Worked Problems: A Nanobody on an Acidic Helical Face of a Rop-like Protein

The target is a Rop-like protein from Rhizobium, and the binder is a nanobody.

Target sequence: MSHLENLKGKRHIFQFYVGKAEVRAAKATEDRDFELADLLGSLSSIIREEIQELNDEIADWEYEEAN
Starting nanobody sequence: QVQLQESGGGLVQAGGSLRLSCAASGITSDNYNLAWYRQTPGKQRERIAIIFSNGATIYVDSVKGRFTISRDDAKNTMYLQMNSLIPEDTAVYYCNLRRKTSRGSETFWGRGTQVTVSS

A model of the two together, with the target as the first chain:
Amino acid sequence: MSHLENLKGKRHIFQFYVGKAEVRAAKATEDRDFELADLLGSLSSIIREEIQELNDEIADWEYEEAN
Amino acid sequence: QVQLQESGGGLVQAGGSLRLSCAASGITSDNYNLAWYRQTPGKQRERIAIIFSNGATIYVDSVKGRFTISRDDAKNTMYLQMNSLIPEDTAVYYCNLRRKTSRGSETFWGRGTQVTVSS
Repeated sequence: MSHLENLKGKRHIFQFYVGKAEVRAAKATEDRDFELADLLGSLSSIIREEIQELNDEIADWEYEEAN
Repeated sequence: QVQLQESGGGLVQAGGSLRLSCAASGITSDNYNLAWYRQTPGKQRERIAIIFSNGATIYVDSVKGRFTISRDDAKNTMYLQMNSLIPEDTAVYYCNLRRKTSRGSETFWGRGTQVTVSS
């Protein structure tokens, strides 16, 4: 499995968990558990930043392979 | 062991210019990519420019035509020339170094330098 495939796999995993965190944060808000909702929102923000850095790395790797 | 140090930030009037520098130390090869990121409070850090080891550059639309990234491999230093600055350019600017290894890649970050654009 190439390094590019490993990066894309990691991104997919992070996308899955950010989805779970946001669904659970919405549930916590509905249940008026605002401390949990804030925690999950913060976790979601951290994961989304990691996804963006992976997007950058994947794009750079793809550019270098094409040139 | 790789260390990155940004410099050149500060306060500037809208319409003005600044030149940022990023000095890299601990480098053992020339095959690495350099990038500038910026971050405003409450927002995610965004990459605004990258320069590849072959000299190719890519910019985000919001800075195209105003910012120019360059590198001096003899000094292991990267630059960002920022012209026509607007208040929306106010952020902490980070330099980033990414190099390929036999098993993947390594990424290094600087500590950041503040740029403040006043009207």

Residues are numbered sequentially along each chain as shown, not by an antibody scheme. The structures are computed, not measured, and so is every effect on binding: each is a verdict drawn from how a structure prediction model rated the interface. Whether any of these designs binds in reality is unknown.

In its modelled pose, the starting nanobody lies across helical target residues rich in acid: Glu49, Glu53, Asp56, Glu57, Asp60 and Glu64, with the aromatic Trp61 and Tyr63 among them. The binder answers with base. From its framework, Arg45 forms a salt bridge with Glu53 and Arg47 one with Asp60, while Tyr37 hydrogen-bonds to Asp56 and Gln44 packs on Glu49. In CDR1, Asn33 hydrogen-bonds to Glu64. In CDR2, Phe52 packs on Asp60, Tyr63 and Glu64, and Ala56 packs on Tyr63. In CDR3, Arg98 packs on Glu57 and pairs with Asp60, Lys100 packs on Trp61 and pairs with Glu64, and Ser105 hydrogen-bonds to Glu57.

Each trial changes the template, meaning the best design so far. The first template is the starting design.

1. Q: Summarise the predicted binding consequence of F52L + K100R, one mutation in CDR2 and one in CDR3.
A: Reduced binding is predicted, and the template stays. Phe52 packs on the target's Asp60, Tyr63 and Glu64, while Lys100 packs on Trp61 and pairs with Glu64. With both changed, the model finds no placement it trusts. Arginine keeps the positive charge at 100, whereas leucine gives up the aromatic ring at 52, so the ring may be the greater loss. The paired trial cannot confirm that.

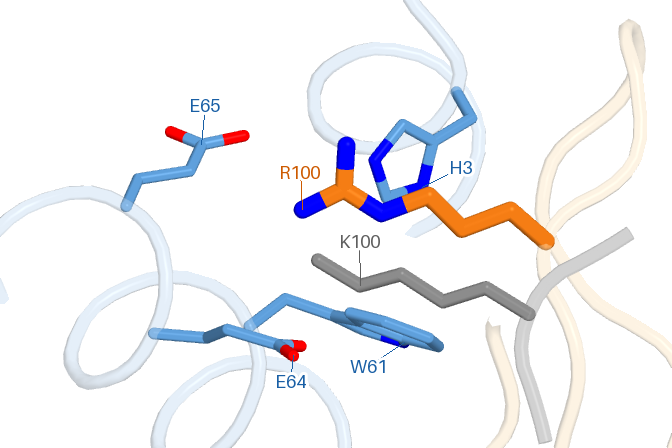
Close-up of K100R with target residues His3, Trp61, Glu64 and Glu65; the old side chain is gray, the new one orange and the target's residues blue. Here and below, any dashes link polar atoms that lie close in one sampled model; the text goes by what most predictions agree on, which may be fewer bonds.

2. Q: Compare F52I, a single CDR2 mutation, with the template: which is predicted to bind the target more tightly?
A: The template does, so it is kept. Phe52 lies against Asp60, Tyr63 and Glu64, and with isoleucine there the predicted pose is no longer dependable. Only one residue changes, so the loss belongs to this position. A likely reason is that isoleucine, though greasy, is smaller than phenylalanine and has no ring to set against Tyr63.

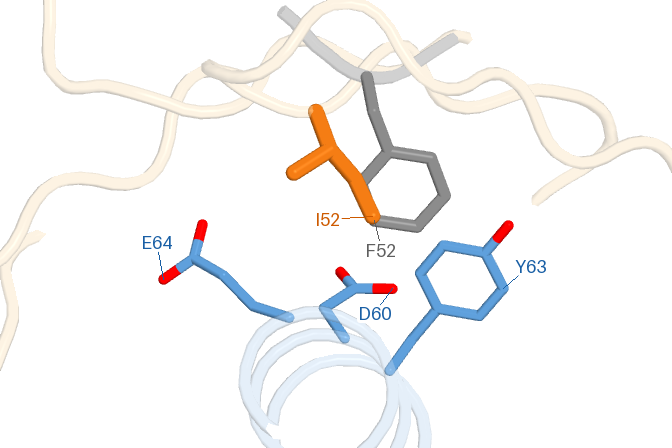
Close-up of F52I with target residues Asp60, Tyr63 and Glu64.

3. Q: Would N54D + R103D, in CDR2 and CDR3, be a step backward for this binder?
A: No, a step forward by prediction, and both mutations join the template. The contacts do not say why. Neither Asn54 nor Arg103 has a steady target contact beforehand; afterwards Asp54 still has none, and Asp103 only grazes His3. On charge alone, adding two acids opposite an acidic surface would not look promising. The gain belongs to the pair, since neither mutation is tested alone.

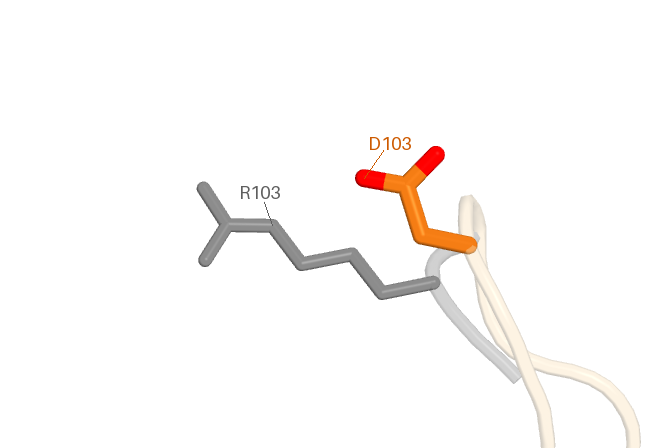
Close-up of R103D, where no target residue is close enough to be drawn.

4. Q: Is predicted binding to the target worse or better with N33S + S105H, in CDR1 and CDR3?
A: Much worse, and the template is unchanged. Asn33 hydrogen-bonds to Glu64, and Ser105 to His3 and Glu57. With both replaced, the model cannot settle the binder on its site. Serine is shorter than asparagine and may fail to reach Glu64, but the trial does not show whether position 33, position 105 or the combination is to blame.

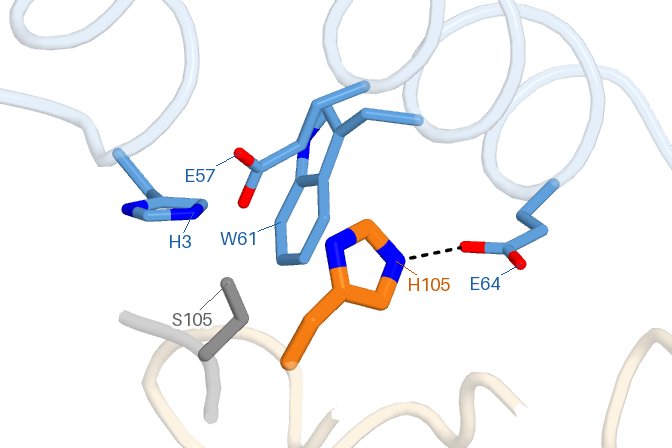
Close-up of S105H with target residues His3, Glu57, Trp61 and Glu64.

5. Q: Would F52M + T101Y, in CDR2 and CDR3, tighten or loosen the predicted grip on the target?
A: Neither, as far as the prediction can tell, so the template stays. Met52 keeps all of Phe52's packing on Asp60, Tyr63 and Glu64, probably because its side chain is long and nonpolar. Tyr101, replacing a threonine with no steady contact, merely brushes Trp61. Elsewhere Lys100 gains packing on Glu64, while Gln44 loses its packing on Glu49, Arg98 its salt bridge with Asp60, and Ser105 its hydrogen bond to His3.

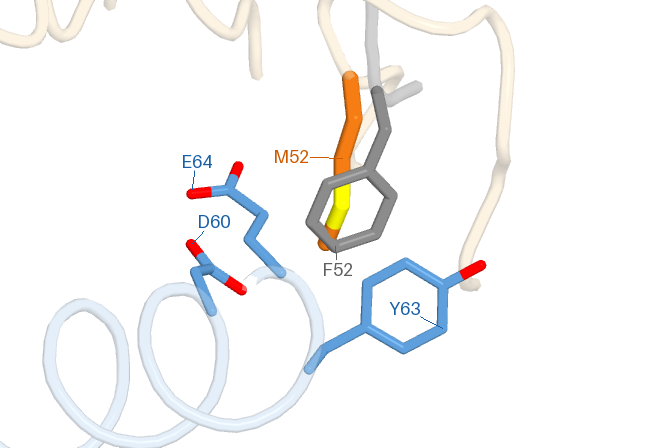
Close-up of F52M with target residues Asp60, Tyr63 and Glu64.

6. Q: Could you be kind and say whether, after R98M in CDR3, the binder is predicted to attach to the target better than before?
A: No, it is predicted to attach far less well, and Arg98 remains. In the template, Arg98 packs on Glu57 and forms salt bridges with Glu57 and Asp60. Methionine is also long, but it has no charge, and the modelled pose loses its reliability. As a single mutation, this points to the positive charge as what the acidic surface needs here.

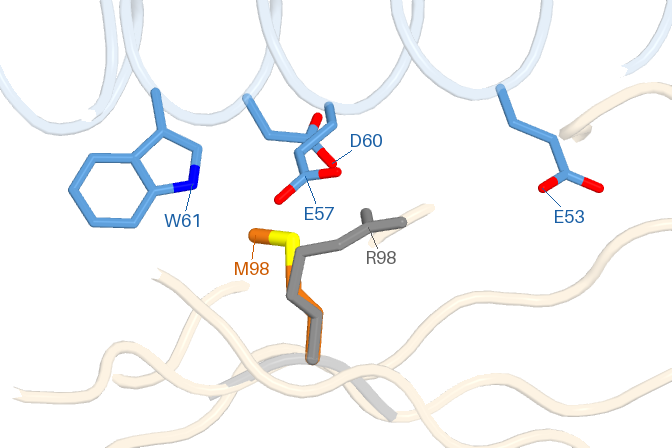
Close-up of R98M with target residues Glu53, Glu57, Asp60 and Trp61.

7. Q: Summarise the predicted binding consequence of F52H, a single mutation in CDR2.
A: Unaltered binding is predicted, so the template keeps Phe52. His52 still packs on Asp60 and Tyr63, though no longer on Glu64. Nearby, Asp54 gains a hydrogen bond to Tyr63, while Arg98 loses its salt bridge with Glu57. Histidine is smaller and more polar than phenylalanine but still aromatic, which may be why it is tolerated.

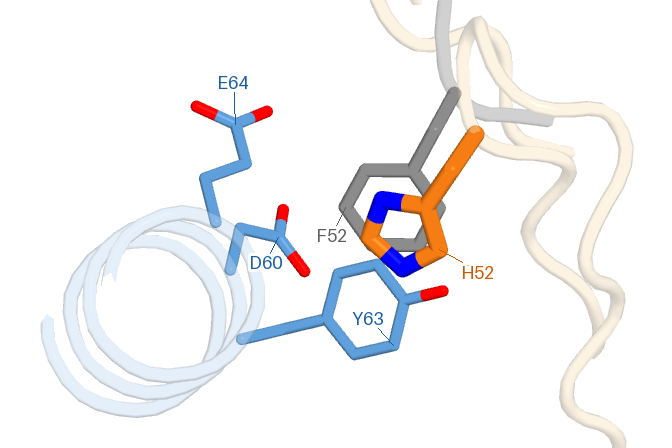
Close-up of F52H with target residues Asp60, Tyr63 and Glu64.

8. Q: Compare K100F, in CDR3, with the template: which is predicted to bind the target more tightly?
A: The K100F variant, and Phe100 enters the template. Lys100 packs on Trp61 and pairs with Glu64. Phe100 gives up that salt bridge but packs on Asp60, Trp61 and Glu64, so broader packing beside an aromatic partner may outweigh one charge pair. The neighbours shift too: Asp54 now hydrogen-bonds to and packs on Tyr63, and Arg98 packs on Asp60 but loses its salt bridge with Glu57. Phe52 keeps only its packing on Tyr63.

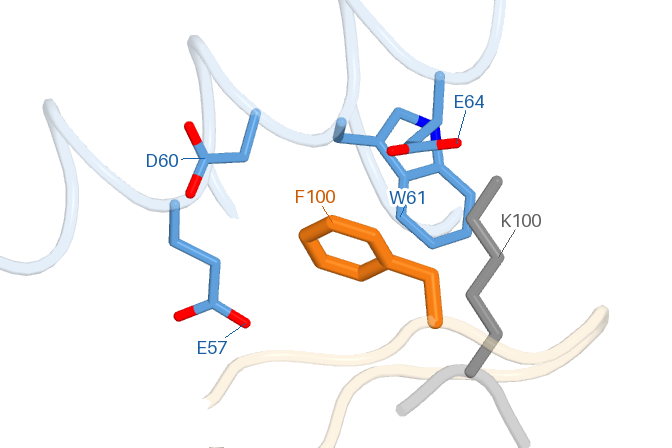
Close-up of K100F with target residues Glu57, Asp60, Trp61 and Glu64.

9. Q: Would F52L + S105F, in CDR2 and CDR3, be a step backward for this binder?
A: Yes, predicted binding worsens greatly, and neither mutation is kept. Phe52 packs on Tyr63, and Ser105 hydrogen-bonds to His3 and Glu57. The variant yields no pose worth trusting. Phenylalanine's side chain cannot hydrogen-bond, so the polar link at 105 would be lost, while leucine removes the ring at 52. How the damage divides between them is unknown.

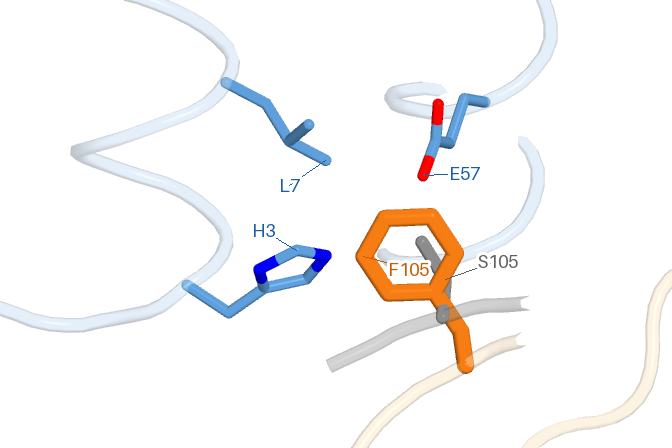
Close-up of S105F, the variant laid onto the earlier design's pose, with target residues His3, Leu7 and Glu57.

10. Q: Is predicted binding to the target worse or better with F52D + T101Y, in CDR2 and CDR3?
A: Much worse, so the template holds. Phe52 packs on Tyr63, while Thr101 only skims Trp61; with both changed, the predicted docking becomes unreliable. Aspartate brings a negative charge to a surface already crowded with acids, so repulsion is a reasonable suspect. Tyr101 was harmless beside Met52 in an earlier template, which also points towards Asp52, though not conclusively.

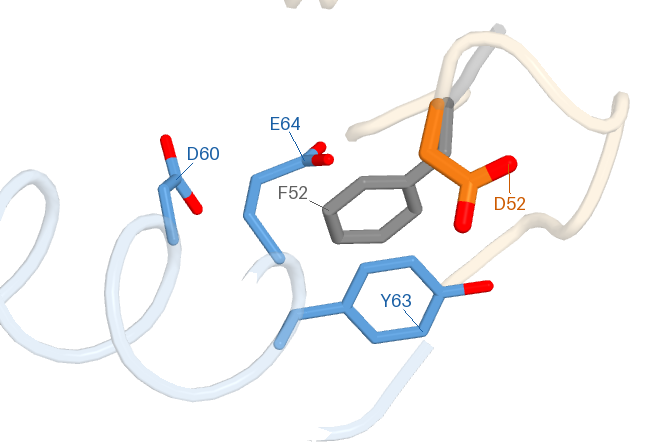
Close-up of F52D, the variant laid onto the earlier design's pose, with target residues Asp60, Tyr63 and Glu64.

11. Q: Would I50H, a single mutation in CDR2, tighten or loosen the predicted grip on the target?
A: Loosen it, so Ile50 stays. Ile50 touches Asp60 only lightly, and His50 does the same. The listed contacts therefore do not explain the loss. They show only that a position with little direct contact can still matter to the prediction.

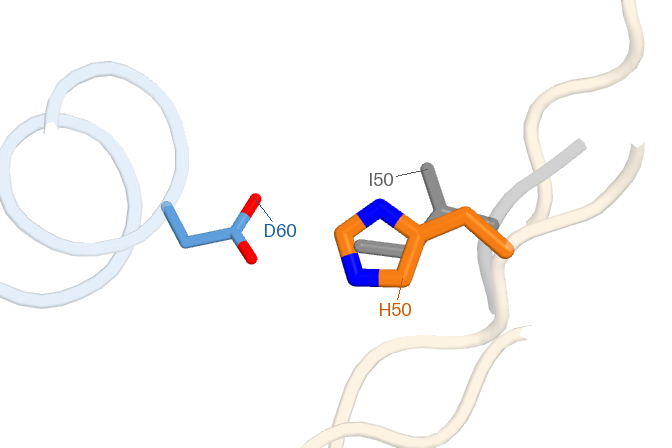
Close-up of I50H with target residue Asp60.

12. Q: Could you be kind and say whether, after I50L + D54S in CDR2, the binder is predicted to attach to the target better than before?
A: No, it is predicted to attach far less well, and the template is retained. Asp54 hydrogen-bonds to and packs on Tyr63, while Ile50 has only its slight touch on Asp60. The altered loop leaves the model without a convincing pose. Serine is smaller than aspartate and uncharged, so it may hold Tyr63 poorly, but Leu50 could share the blame.

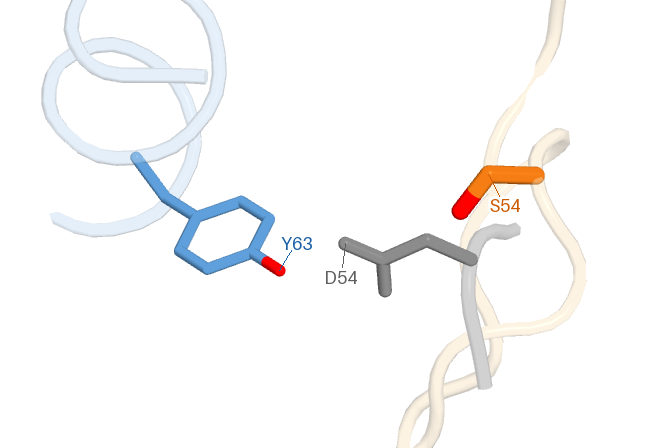
Close-up of D54S with target residue Tyr63.

13. Q: Summarise the predicted binding consequence of F100Y, a single mutation in CDR3.
A: Reduced binding is predicted, and Phe100 stays. On paper Tyr100 looks well connected: it packs on His3, Glu57, Asp60 and Trp61, and its side chain hydrogen-bonds to the backbone of Glu57. Phe52 also regains packing on Asp60. Against this, position 100 loses its packing on Glu64, and Arg98 its packing on Asp60. The contacts do not settle the matter; perhaps the added polar hydroxyl suits this spot less than a plain ring.

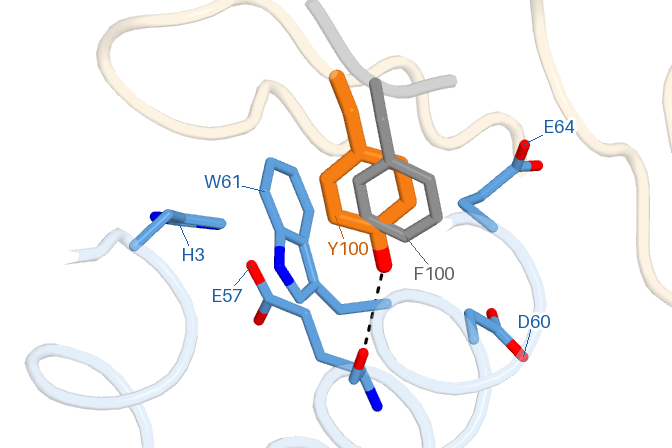
Close-up of F100Y with target residues His3, Glu57, Asp60, Trp61 and Glu64.

14. Q: Compare F52L + D54R, both in CDR2, with the template: which is predicted to bind the target more tightly?
A: The template, by a wide margin, so it is unchanged. Phe52 and Asp54 both work on Tyr63, the first by packing and the second by packing and a hydrogen bond. Replacing them together leaves no firm predicted pose. Arginine might seem to suit an acidic target, but here it displaces an aspartate already engaged with a tyrosine. The two losses cannot be separated.

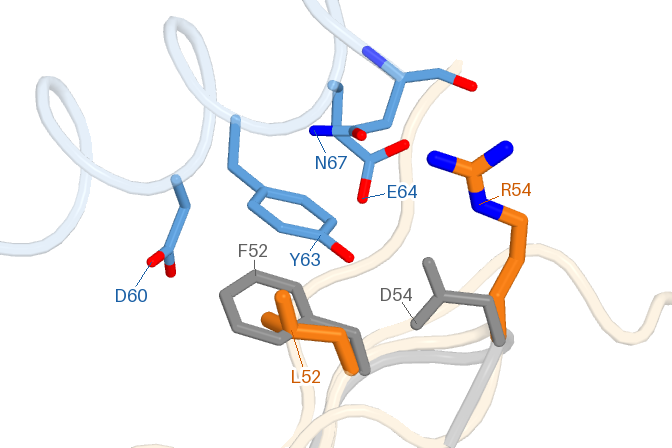
Close-up of F52L + D54R, the variant laid onto the earlier design's pose, with target residues Asp60, Tyr63, Glu64 and Asn67.

15. Q: Would F52H, now tried in CDR2 alongside Phe100, be a step backward for this binder?
A: No, a step forward by prediction, and His52 joins the template. It packs on Tyr63 just as Phe52 does. Elsewhere Asn33 gains a hydrogen bond to Asp60, while Gln44 loses one to the backbone of Arg48 and Arg45 loses a salt bridge with Glu49. The same mutation was neutral before Phe100 arrived. Possibly, with Phe100 covering Asp60 and Glu64, a smaller, more polar ring suits position 52 better.

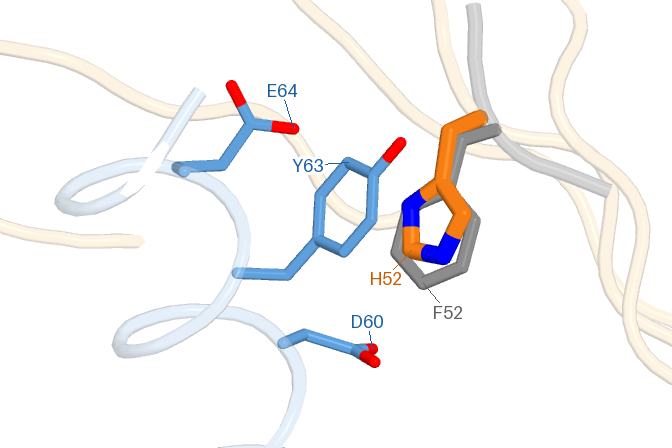
Close-up of F52H with target residues Asp60, Tyr63 and Glu64.

16. Q: Is predicted binding to the target worse or better with N31R + S105H, in CDR1 and CDR3?
A: Better, and both mutations enter the template. Asn31 only skims Glu64, whereas Arg31 forms a salt bridge with it and hydrogen-bonds to its backbone, a natural match of opposite charges. His105 keeps the side-chain hydrogen bonds to His3 and Glu57 and packs on Leu7 and Glu57, though Ser105's backbone hydrogen bond to His3 and packing on Trp61 are gone. Arg98 gains a salt bridge with Glu53 as Arg45 loses its own. The credit is shared.

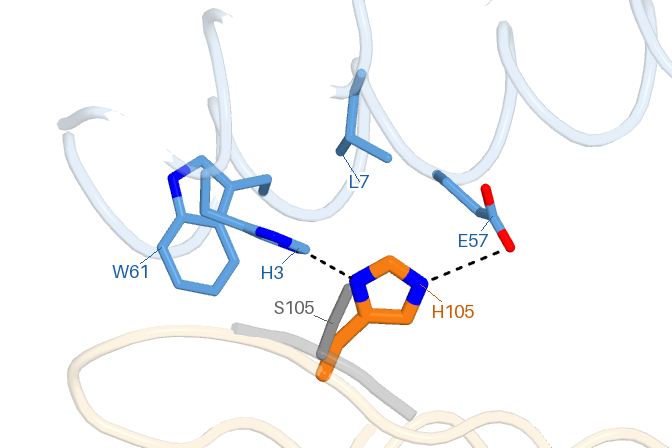
Close-up of S105H with target residues His3, Leu7, Glu57 and Trp61.

17. Q: Would H52F + G104I, in CDR2 and CDR3, tighten or loosen the predicted grip on the target?
A: Loosen it badly, so the template stands. His52 packs on Tyr63, and Gly104 lightly touches His3 and Trp61; the variant gives no pose to rely on. Phe52 served in earlier templates, so bulky Ile104 in place of the smallest residue is a plausible culprit, but the pairing leaves this unproven.

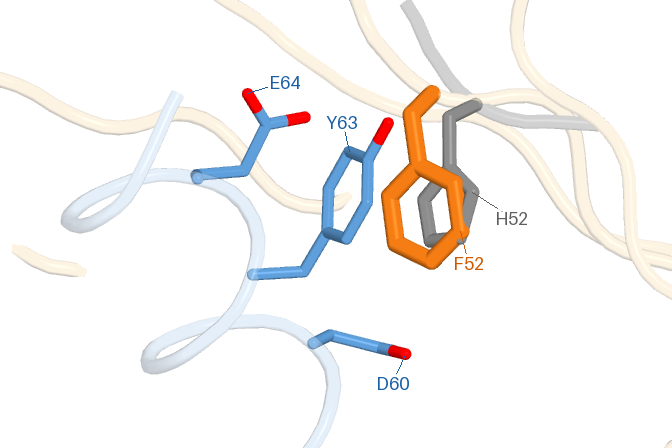
Close-up of H52F with target residues Asp60, Tyr63 and Glu64.

The overall best is the template left by trial 16. It carries N31R + F52H + N54D + K100F + R103D + S105H and is predicted to bind far better than the starting design, with moderate confidence in its modelled interface.

Final nanobody sequence: QVQLQESGGGLVQAGGSLRLSCAASGITSDRYNLAWYRQTPGKQRERIAIIHSDGATIYVDSVKGRFTISRDDAKNTMYLQMNSLIPEDTAVYYCNLRRFTSDGHETFWGRGTQVTVSS

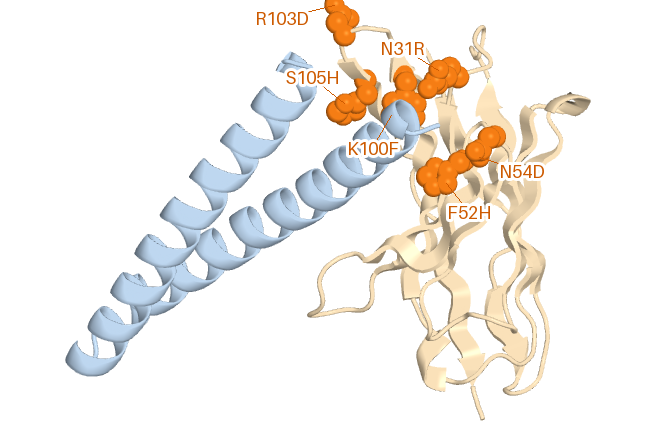
The whole final complex, with the target pale blue, the binder pale orange and the side chains that differ from the start as orange spheres.

What does this target want from a binder? The predictions favor positive charge against its acids, aromatic packing beside Trp61 and Tyr63, and a few well-placed polar groups.

Arg98 is the clearest case for charge: in the final model it pairs with Glu53 and Asp60, and its loss alone is costly. Arg47 also pairs with Asp60, though it is never varied. Arg31 looks well matched to Glu64, but its benefit was seen only together with His105.

Position 100 favors phenylalanine over both lysine and tyrosine, so more polar contacts do not guarantee a better prediction. Position 52 favors histidine once Phe100 is present. Isoleucine does poorly there, as do leucine and aspartate in every pairing tried, while methionine merely holds level.

At position 54, aspartate engages Tyr63, and the pairs that replaced it with serine or arginine fared badly. Position 105 seems to want a side chain that can hydrogen-bond to His3 and Glu57. Histidine did well there beside Arg31 but failed when Asn33 was also changed, which makes Asn33 worth keeping.

The predictions advise against removing the charge at 98, placing acid at 52, or assuming that lightly touching positions such as Ile50 and Gly104 are free to change. For 52 and 104 that caution rests on paired mutations, so single changes would be the next thing to test.